The binder covered a patch of beta strands and adjoining loops on LptC, a lipopolysaccharide export protein, here from the Bacteroidota/Chlorobiota group. It was a nanobody of 117 residues, numbered sequentially along the chain, as is the target. All the structures and binding outcomes below were computed, and none was measured.

Target sequence: MEDQKMRPARYLSLFMVTALLFAGTACNKFVVKNVDYSHKIESVLTPDETGSVTDVRHGISFNINPFLKQEFGEDSSHTVDEVRLIRDSKGYYFITANDFKHVYVMEPEKSELKLENRIKVSDSGLNAPAFNMRDTMVQLIQSDSNTVVTLSAKGKIKQEEQS

Starting nanobody: QVQLQESGGGLVEAGGSLRLSCLGSGLFSSIHVIGWFRQAPGKEREFVASINLRTGSTNYADSVKGRFTISRDNAKNTVYLQMSSLKPEDTAVYYCAGYELWKPAVWGQGTQVTVSS

Structure prediction before any mutation:
């Protein structure tokens, strides 16, 4: 069946046709498998001095400061030491950090990362959040372990009861 | 658009050295991180090394620490991967990737490195 993933160099080794006919145009078409080449495991990332965050394994870079401003206000000096990121099976990125009230969902486009959703997950701020992948679904877990939230790019899915 | 071109691959005996180059063109000034990856036949692509072009900070995969060195020449829009003490398991196609804020990574076309026993 059809698999689509970033596989740039394999196609370039093909010599059945003058390679120059393929060089620029063929690079935009990739065969992608149902299994993503990206790591399924959560990334824990440290912003640099300018707020830039780069996840080399998942192939993205962004700045956390716009999210900090949305969470804590334009004039806040709030910072985060760690940014939590996971990618779901459809290629959406889920981003959050300690004290955030939301999970930010980014959609990869051809030339841009686009904010797809901003999912409210806490009224008072997350406490040492982490992501997990379970049964192809993203789970958000907090350190006090009383709450597990299952997420999709569209929002919360069948929220578990508080215990 | 940023374009990246790898060069410097080839055939080398085990224990030998090669230097790979990643040459950037276009809007290269918007790239703030360059990474090297490799993919052996039948295997998933794996991380090798990265460098932050603004700070010079580097990271390496454990499998190459002490043997590979990533460096930059910002005046030439070029990032190098110096590979030493090469082993047959280093045989792969090597790719460079460039990272811009709010964009997916851009990739070079790859250069073959073959290490013979």
């Amino acid at each position: 069946m059809e698999d689509q993933k970033m596989r740039p160099a394999r196609y370039l080794s093909l010599f059945m046709v003058t390679a120059l006919l393929f060089a620029g145009t063929a690079c935009n078409k990739f065969v992608v498998k149902n299994v993503d080449y990206s790591h399924k495991i959560e990334s824990v990332l440290t912003p640099d001095e300018t707020g830039s965050v780069t996840d080399v394994r998942h192939g993205i870079s962004f700045n956390i400061n716009p999210f900090l401003k949305q969470e804590f206000g334009e004039d806040s000096s709030h910072t985060v030491d760690e940014v939590r990121l996971i990618r779901d099976s459809k290629g959406y990125y889920f981003i959050t950090a300690n004290d955030f009230k939301h999970v930010y969902v980014m959609e990869p486009e051809k030339s841009e990362l686009k904010l797809e959703n901003r999912i409210k997950v806490s009224d008072s701020g997350l406490n040492a959040p982490a992501f997990n992948m379970r049964d192809t679904m993203v789970q958000l877990i907090q350190s006090d372990s009383n709450t597990v939230v299952t997420l999709s790019a569209k929002g919360k899915i069948k929220q578990e009861e508080q215990s | 658009q940023v374009q990246l071109q790898e060069s410097g691959g080839g055939l080398v005996e085990a224990g030998g050295s090669l230097r790979l180059s990643c040459l950037g063109s276009g809007l290269f000034s918007s790239i703030h991180v360059i990474g090297w990856f490799r993919q052996a036949p039948g295997k998933e692509r794996e991380f090798v090394a990265s460098i932050n072009l603004r700070t010079g900070s580097t990271n390496y995969a454990d499998s190459v620490k002490g043997r590979f060195t990533i460096s930059r020449d910002n005046a030439k829009n070029t990032v190098y991967l110096q590979m030493s003490s090469l082993k047959p398991e280093d045989t792969a196609v090597y790719y460079c990737a460039g990272y811009e804020l709010w964009k997916p990574a851009v990739w070079g076309q790859g250069t073959q490195v073959t290490v013979s026993s």

At the start, CDR3 made backbone hydrogen bonds to the target's Gly59, Ser61 and Leu113. CDR1 met the target's Thr54 and Ser61, CDR2 reached its Asp48 and Ser52, and framework residues Phe37 and Phe47 rested on its Val56.

Design 1 made the changes R54T/S57H/K103R/P104Y. In CDR2, Arg54 had formed a salt bridge with the target's Asp48 and a hydrogen bond with its Ser52, while Ser57 had no stable contact. In CDR3, Lys103 had only grazed the target, and Pro104 had sat against its Ser111 and Glu112. Edited this way, the binder was predicted to bind more strongly, and it became the working design.

The pose shifted. Tyr104 packed against the target's Ile60, Tyr93, Pro108, Ser111 and Leu113, hydrogen bonding to Tyr93 and, backbone to backbone, to Ser111. Arg103 gained a salt bridge to Glu112 and a hydrogen bond to Ser111. The binder's new Thr54 and His57 touched little or nothing, though its Thr55 now met the target's Asp48 and Glu49. An aromatic ring on a largely hydrophobic patch, with a charge pair beside it, probably outweighed the lost salt bridge, but no change was tested alone.

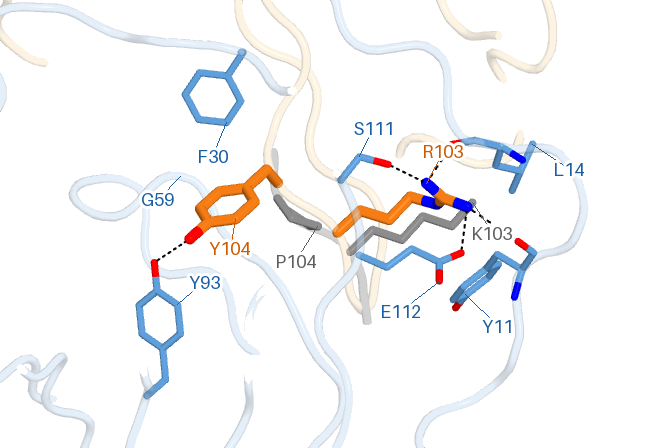
P104Y and K103R, old side chains gray and new ones orange, with target residues including Tyr93, Ser111 and Glu112 in blue. Here and below, any dashes link polar atoms that lie close in one sampled model; a bond that most other predictions lack is treated as absent in the text.

Design 2 was Y99F/E100Q, both in CDR3. Tyr99 had packed on the target's Thr54, Val56 and Gly59 and hydrogen bonded to the Val56 backbone, while Glu100 had brushed Ser61. Grafting these onto the working design improved its predicted grip, so both were kept. In a shifted pose, Phe99 gave up the hydrogen bond but added the target's Ile60 to its packing. Gln100 stayed peripheral, and Leu101 lost touch with the target's Asn63. A plain ring may suit this nonpolar spot, or shedding a negative charge near an acidic surface may have helped.

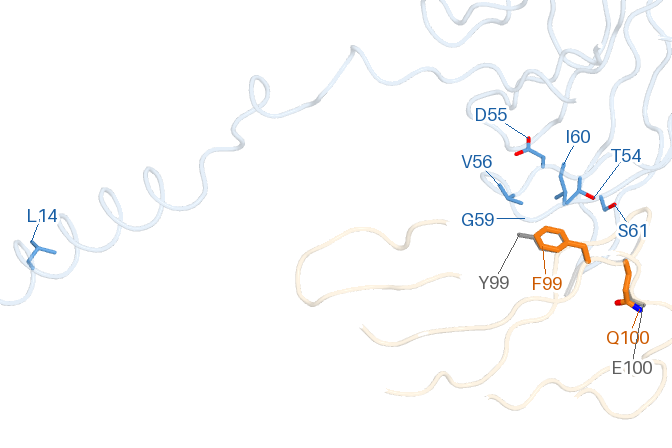
Y99F and E100Q with the target's Thr54, Val56, Ile60 and Ser61.

Design 3 tried N52H/L101N/Y104A/A105N. The binder's Asn52 had hydrogen bonded to the target's Asp48, Leu101 had packed on Ser61 and Phe62, Tyr104 had covered the Ile60 patch, and Ala105 had lain against Gly59. The prediction was a large regression from the working design, with no reliable binding pose. Stripping two hydrophobic side chains from CDR3 is a plausible cause.

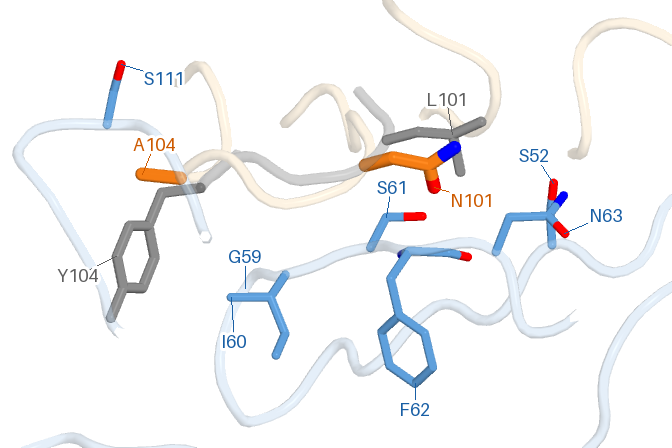
Y104A and L101N overlaid on the earlier pose, near the target's Ile60, Phe62 and Ser111.

Design 4 was T54I/A105V. The binder's Thr54 had just reached the target's Thr50, and Ala105 had both packed on Gly59 and made a backbone hydrogen bond to it. The pair left the predicted hold much looser. Both new residues kept the old contacts, so these don't explain the drop. A branched valine might fit poorly so close to the target's backbone, but this design alone could not separate the two changes.

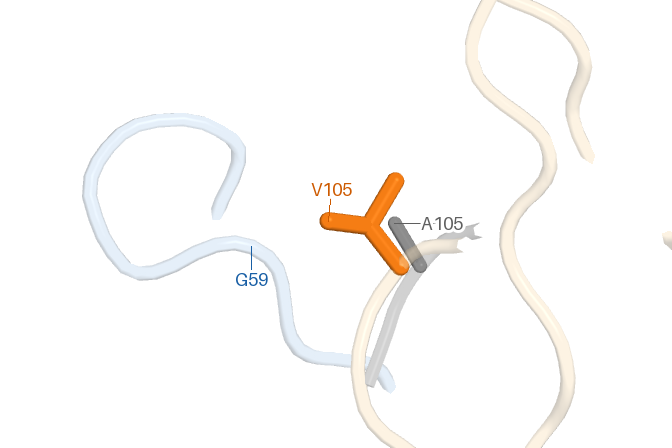
A105V beside the target's Gly59.

Design 5 carried F99L/W102T/R103H/Y104N. Phe99 had covered the target's Val56 and its neighbors, and Trp102 had packed on Phe62, Asn63, Phe67 and Met106. Arg103 had paired with Glu112, next to Tyr104 on its patch. With these changes the binder was expected to bind far less strongly. No dependable pose emerged, probably because three aromatic side chains and a salt bridge partner went at once.

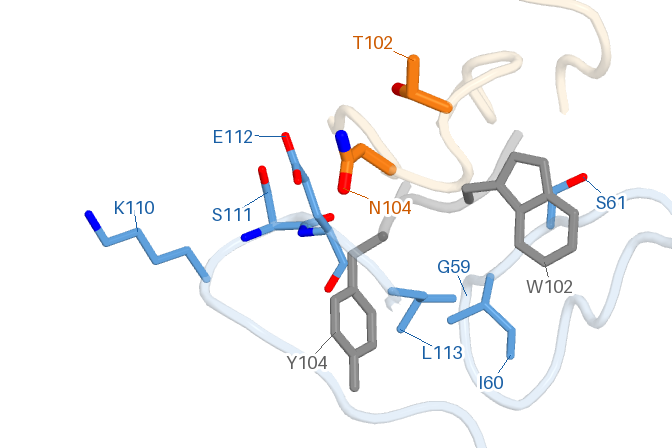
Y104N and W102T overlaid on the earlier pose, near the target's Ser61, Ser111 and Leu113.

Design 6 was V33L/I34V/L53S/Y104P. Val33 in CDR1 had packed on the target's Thr54, Ile34 and Leu53 had made no lasting contact, and Tyr104 had bonded to the target's Tyr93 and Ser111. Grafting these in greatly loosened the modelled grip. Leu33 kept its contact, but the pose moved, Pro104 touched only Ser111, and Arg103 lost its hydrogen bond and salt bridge. Proline has neither an aromatic ring nor a backbone NH, which makes it the leading suspect.

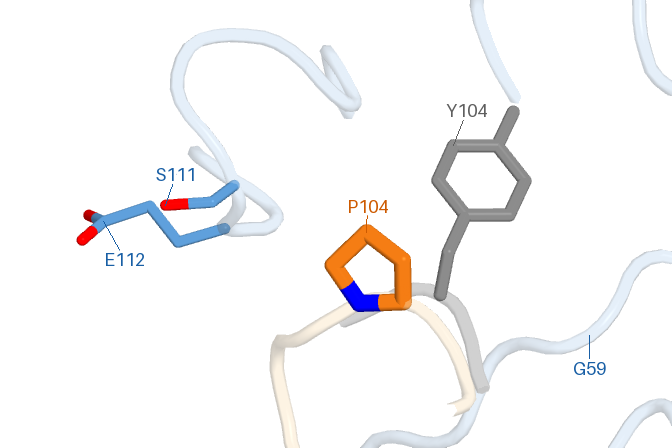
Y104P with the old binder overlaid on the new pose, near the target's Ser111 and Glu112.

Design 7 tried T55H/R103K. The binder's Thr55 had rested on the target's Asp48 and Glu49, and Arg103 had bonded to Ser111 and Glu112. The computed result was a steep regression. In the shifted pose, His55 hardly reached the acidic pair, Lys103 still packed but made neither polar bond, and Phe99 lost the target's Ile60. Positive charge alone did not seem to reproduce what arginine's broad guanidinium group did, though T55H may share the blame.

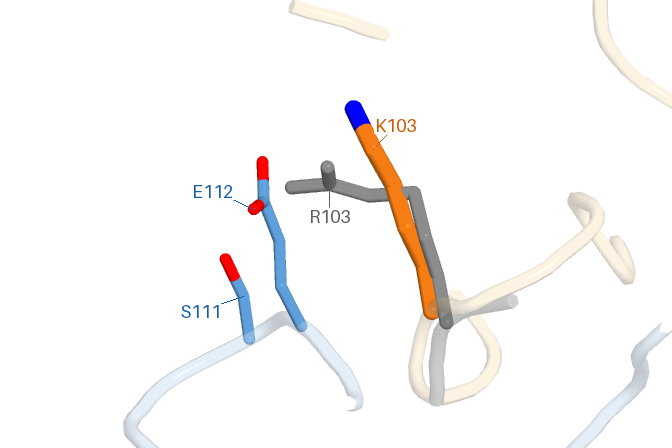
R103K with the old binder overlaid on the new pose, beside the target's Ser111 and Glu112.

Design 8 was T54I/F99I/R103T/Y104R. The binder's Thr54 had been marginal, Phe99 and Tyr104 had both touched the target's Ile60, and Arg103 had held Glu112. These left the predicted hold far looser, and the binder could not be placed with confidence. Losing both rings and the charge pair, while putting an arginine over hydrophobic residues, would account for that.

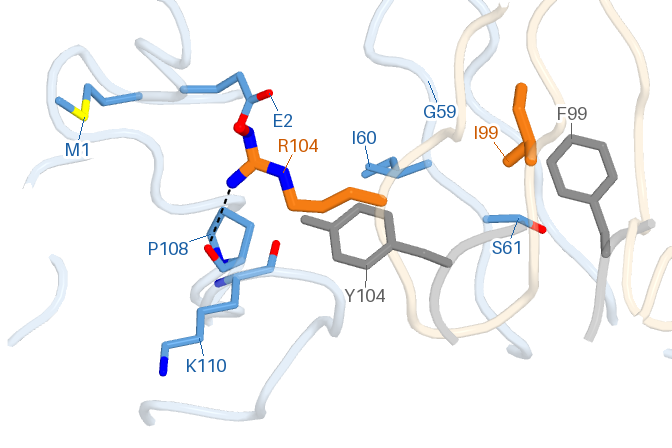
Y104R and F99I with the target's Gly59, Ile60, Pro108 and Lys110.

Design 9 changed F99L/R103Y. Phe99 had spanned the target's Thr54, Val56, Gly59 and Ile60, and Arg103 had engaged Ser111 and Glu112. So edited, the binder was predicted to bind much less strongly, without a trustworthy pose. Leucine offers less flat surface than phenylalanine, and tyrosine cannot form a salt bridge, so either could be responsible.

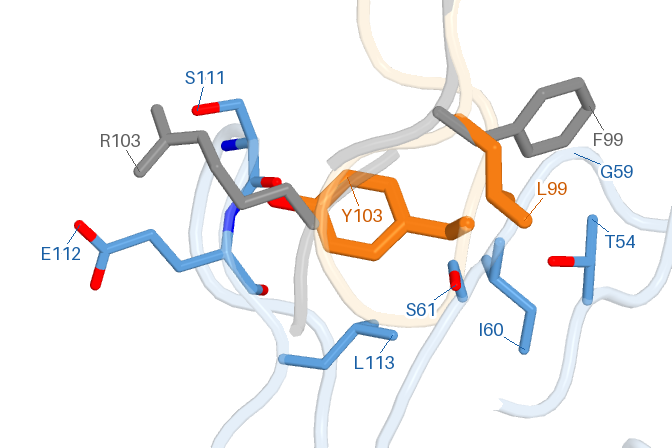
R103Y and F99L overlaid on the earlier pose, near the target's Thr54, Ile60 and Glu112.

Design 10 was F99L/L101I, replacing the ring over the target's Val56 and the leucine on its Ser61 and Phe62. Grafting in this pair sharply weakened the predicted grip, and the pose was again uncertain. Both positions stayed hydrophobic, which suggests that shape mattered at one or both.

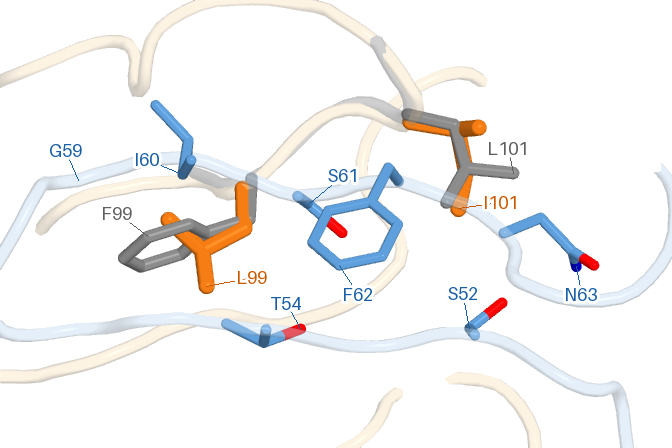
F99L and L101I overlaid on the earlier pose, near the target's Ile60, Ser61 and Phe62.

Design 11 made V33L/L101G/W102R/R103L. Val33 had touched the target's Thr54, Leu101 and Trp102 had shared Phe62, and Arg103 had paired with Glu112. This was computed as a major regression, with no credible pose. It put a charge where the target is hydrophobic and a hydrophobe where it is charged, and the glycine may have made the loop floppier.

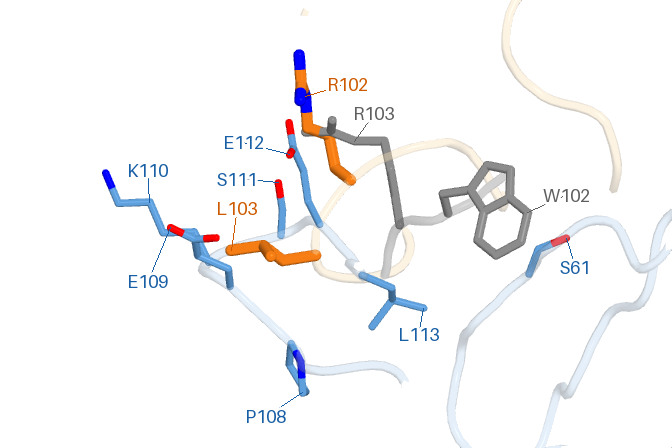
W102R and R103L overlaid on the earlier pose, near the target's Ser61, Glu112 and Leu113.

Design 12 was I31V/V33I/I34V/Y104E. Of the CDR1 residues, only Val33 had made steady contact, with the target's Thr54, while Tyr104 had reached from Ile60 across to Leu113. The changes left the predicted hold looser, though not drastically. Ile33 kept its contact, and Glu104 retained the backbone bond to Ser111 and some packing, but lost Tyr93 and Leu113. As the pose shifted, Trp102 gained the target's Pro66, while the binder's Asn52 and Arg103 lost their polar bonds. Glutamate seems to have been only a partial stand-in for the ring.

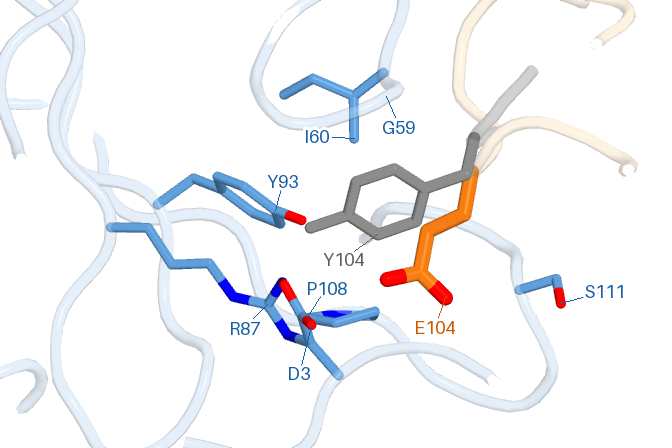
Y104E with the target's Ile60, Tyr93, Pro108 and Ser111.

Design 13 tried V33L/I34V/N52S/T54I. The binder's Val33 had packed on the target's Thr54, Ile34 had no regular partner, Asn52 had hydrogen bonded to Asp48, and the binder's own Thr54 had skimmed Thr50. With these changes it was predicted to bind more strongly, and it became the working design.

Leu33, Val34 and Ile54 behaved like their predecessors. The new Ser52 lost the bond to Asp48, while the binder's His57 gained one to Glu49. That trade does not clearly explain the gain. Since three of these changes had appeared in designs 4 and 6, suspicion there falls more heavily on A105V and on L53S or Y104P.

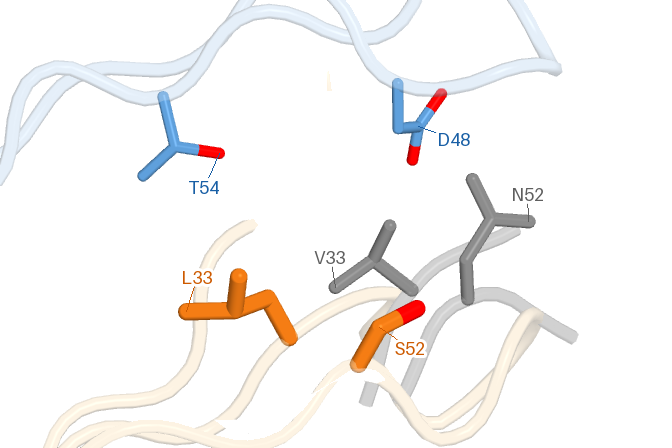
V33L and N52S with the target's Asp48 and Thr54.

Design 14 was S52D/F99Y/R103E/Y104A. The binder's Ser52 had lain at the edge of the target's Asp48, Phe99 by now also packed on Ser61, Arg103 had held Glu112, and Tyr104 had covered its patch. Grafting these in badly loosened the predicted grip and left no reliable pose. Two new acids faced target acids, and the ring at 104 was gone. Tyrosine at 99 had been accommodated earlier, so it is a weaker suspect.

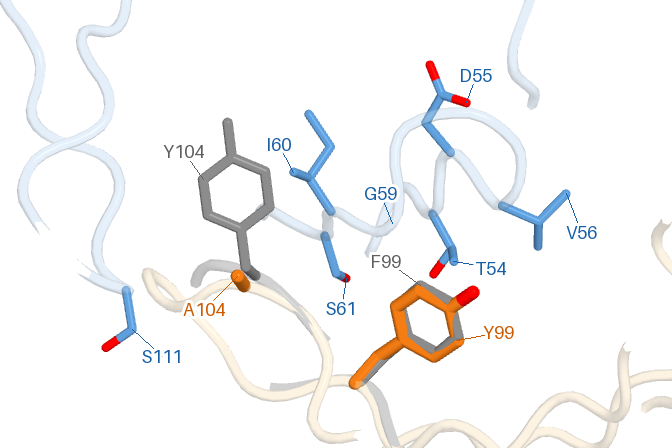
F99Y and Y104A overlaid on the earlier pose, near the target's Val56, Ile60 and Ser111.

Design 15 carried S52N/F99W/R103K/Y104P. The same four residues were replaced, facing the target's Asp48, Val56, Glu112 and Tyr93 respectively. The prediction was a large step back, with the placement in doubt. Lys103 and Pro104 restored the starting pair, which had made fewer polar bonds, and tryptophan may have been too bulky at 99.

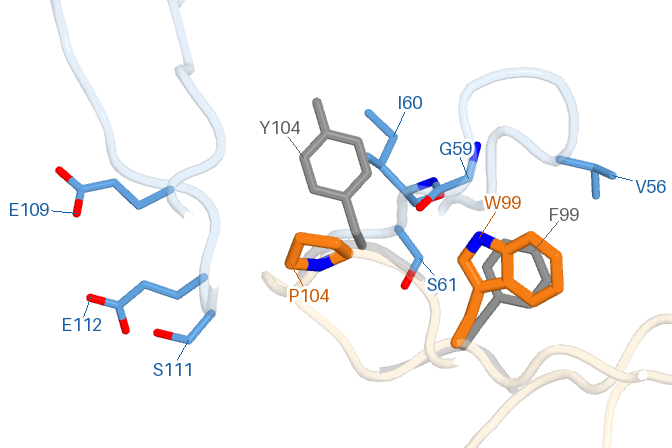
F99W and Y104P with the target's Val56, Ile60, Ser111 and Glu112.

Design 16 was F99L/Q100T/W102F/Y104H. Gln100 had only brushed the target's Ser61, whereas Phe99, Trp102 and Tyr104 had packed around Val56, Phe62 and Ile60. These left the expected hold far looser, with no convincing pose. Shrinking all three large side chains probably left too little buried surface, even though two stayed aromatic.

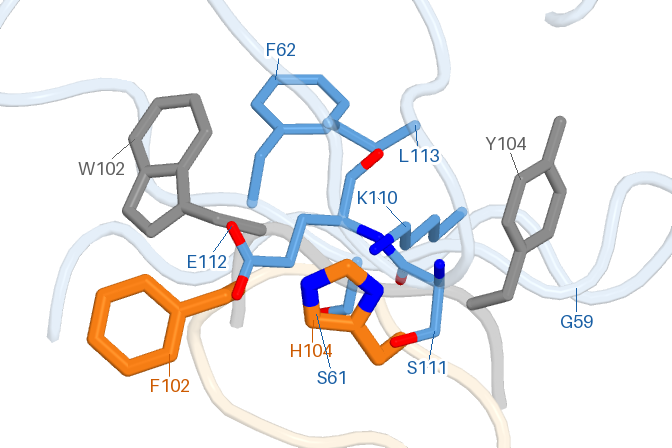
W102F and Y104H overlaid on the earlier pose, near the target's Phe62, Ser111 and Leu113.

The best overall was design 13, which also carried the changes from designs 1 and 2, with position 54 ending as isoleucine. It was predicted to bind far better than the starting nanobody, and its interface was modelled with confidence.

Final nanobody: QVQLQESGGGLVEAGGSLRLSCLGSGLFSSIHLVGWFRQAPGKEREFVASISLITGHTNYADSVKGRFTISRDNAKNTVYLQMSSLKPEDTAVYYCAGFQLWRYAVWGQGTQVTVSS

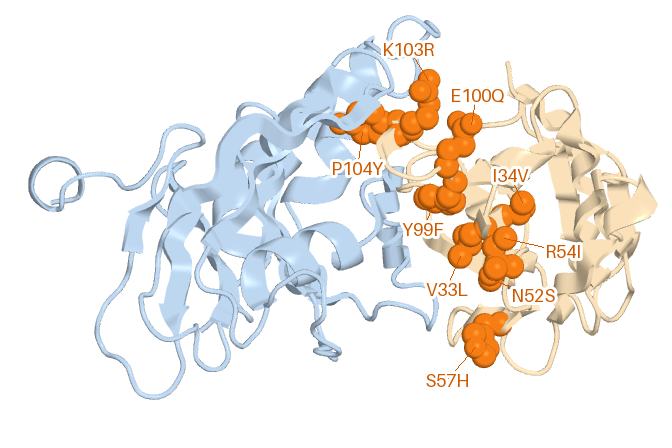
The final complex, with the target pale blue, the binder pale orange and side chains that differ from the start as orange spheres.

The predictions favor a CDR3 that makes backbone hydrogen bonds to the target's Gly59, Ser61, Ser111 and Leu113 and carries three aromatic side chains. Phe99 covers the target's Val56 and Ile60, Trp102 lies on Phe62, Phe67 and Met106, and Tyr104 fills the patch around Pro108 while bonding to Tyr93. Alongside them, the predictions favor leucine at 101, arginine at 103 for the target's Glu112, and a small alanine at 105. The binder's His32, Leu33, Phe37 and Phe47 support this core, and CDR2 offers polar side chains to the target's Glu49.

CDR1 and CDR2 tolerated some substitution, whereas every design that replaced Phe99, Arg103 or Tyr104 was predicted to bind less well. The things to avoid appear to be shrinking the aromatics, proline at 104, bulk at 105, and acids facing the target's Asp48 or Glu112. Because the changes always came in groups, each single-position preference remains an inference.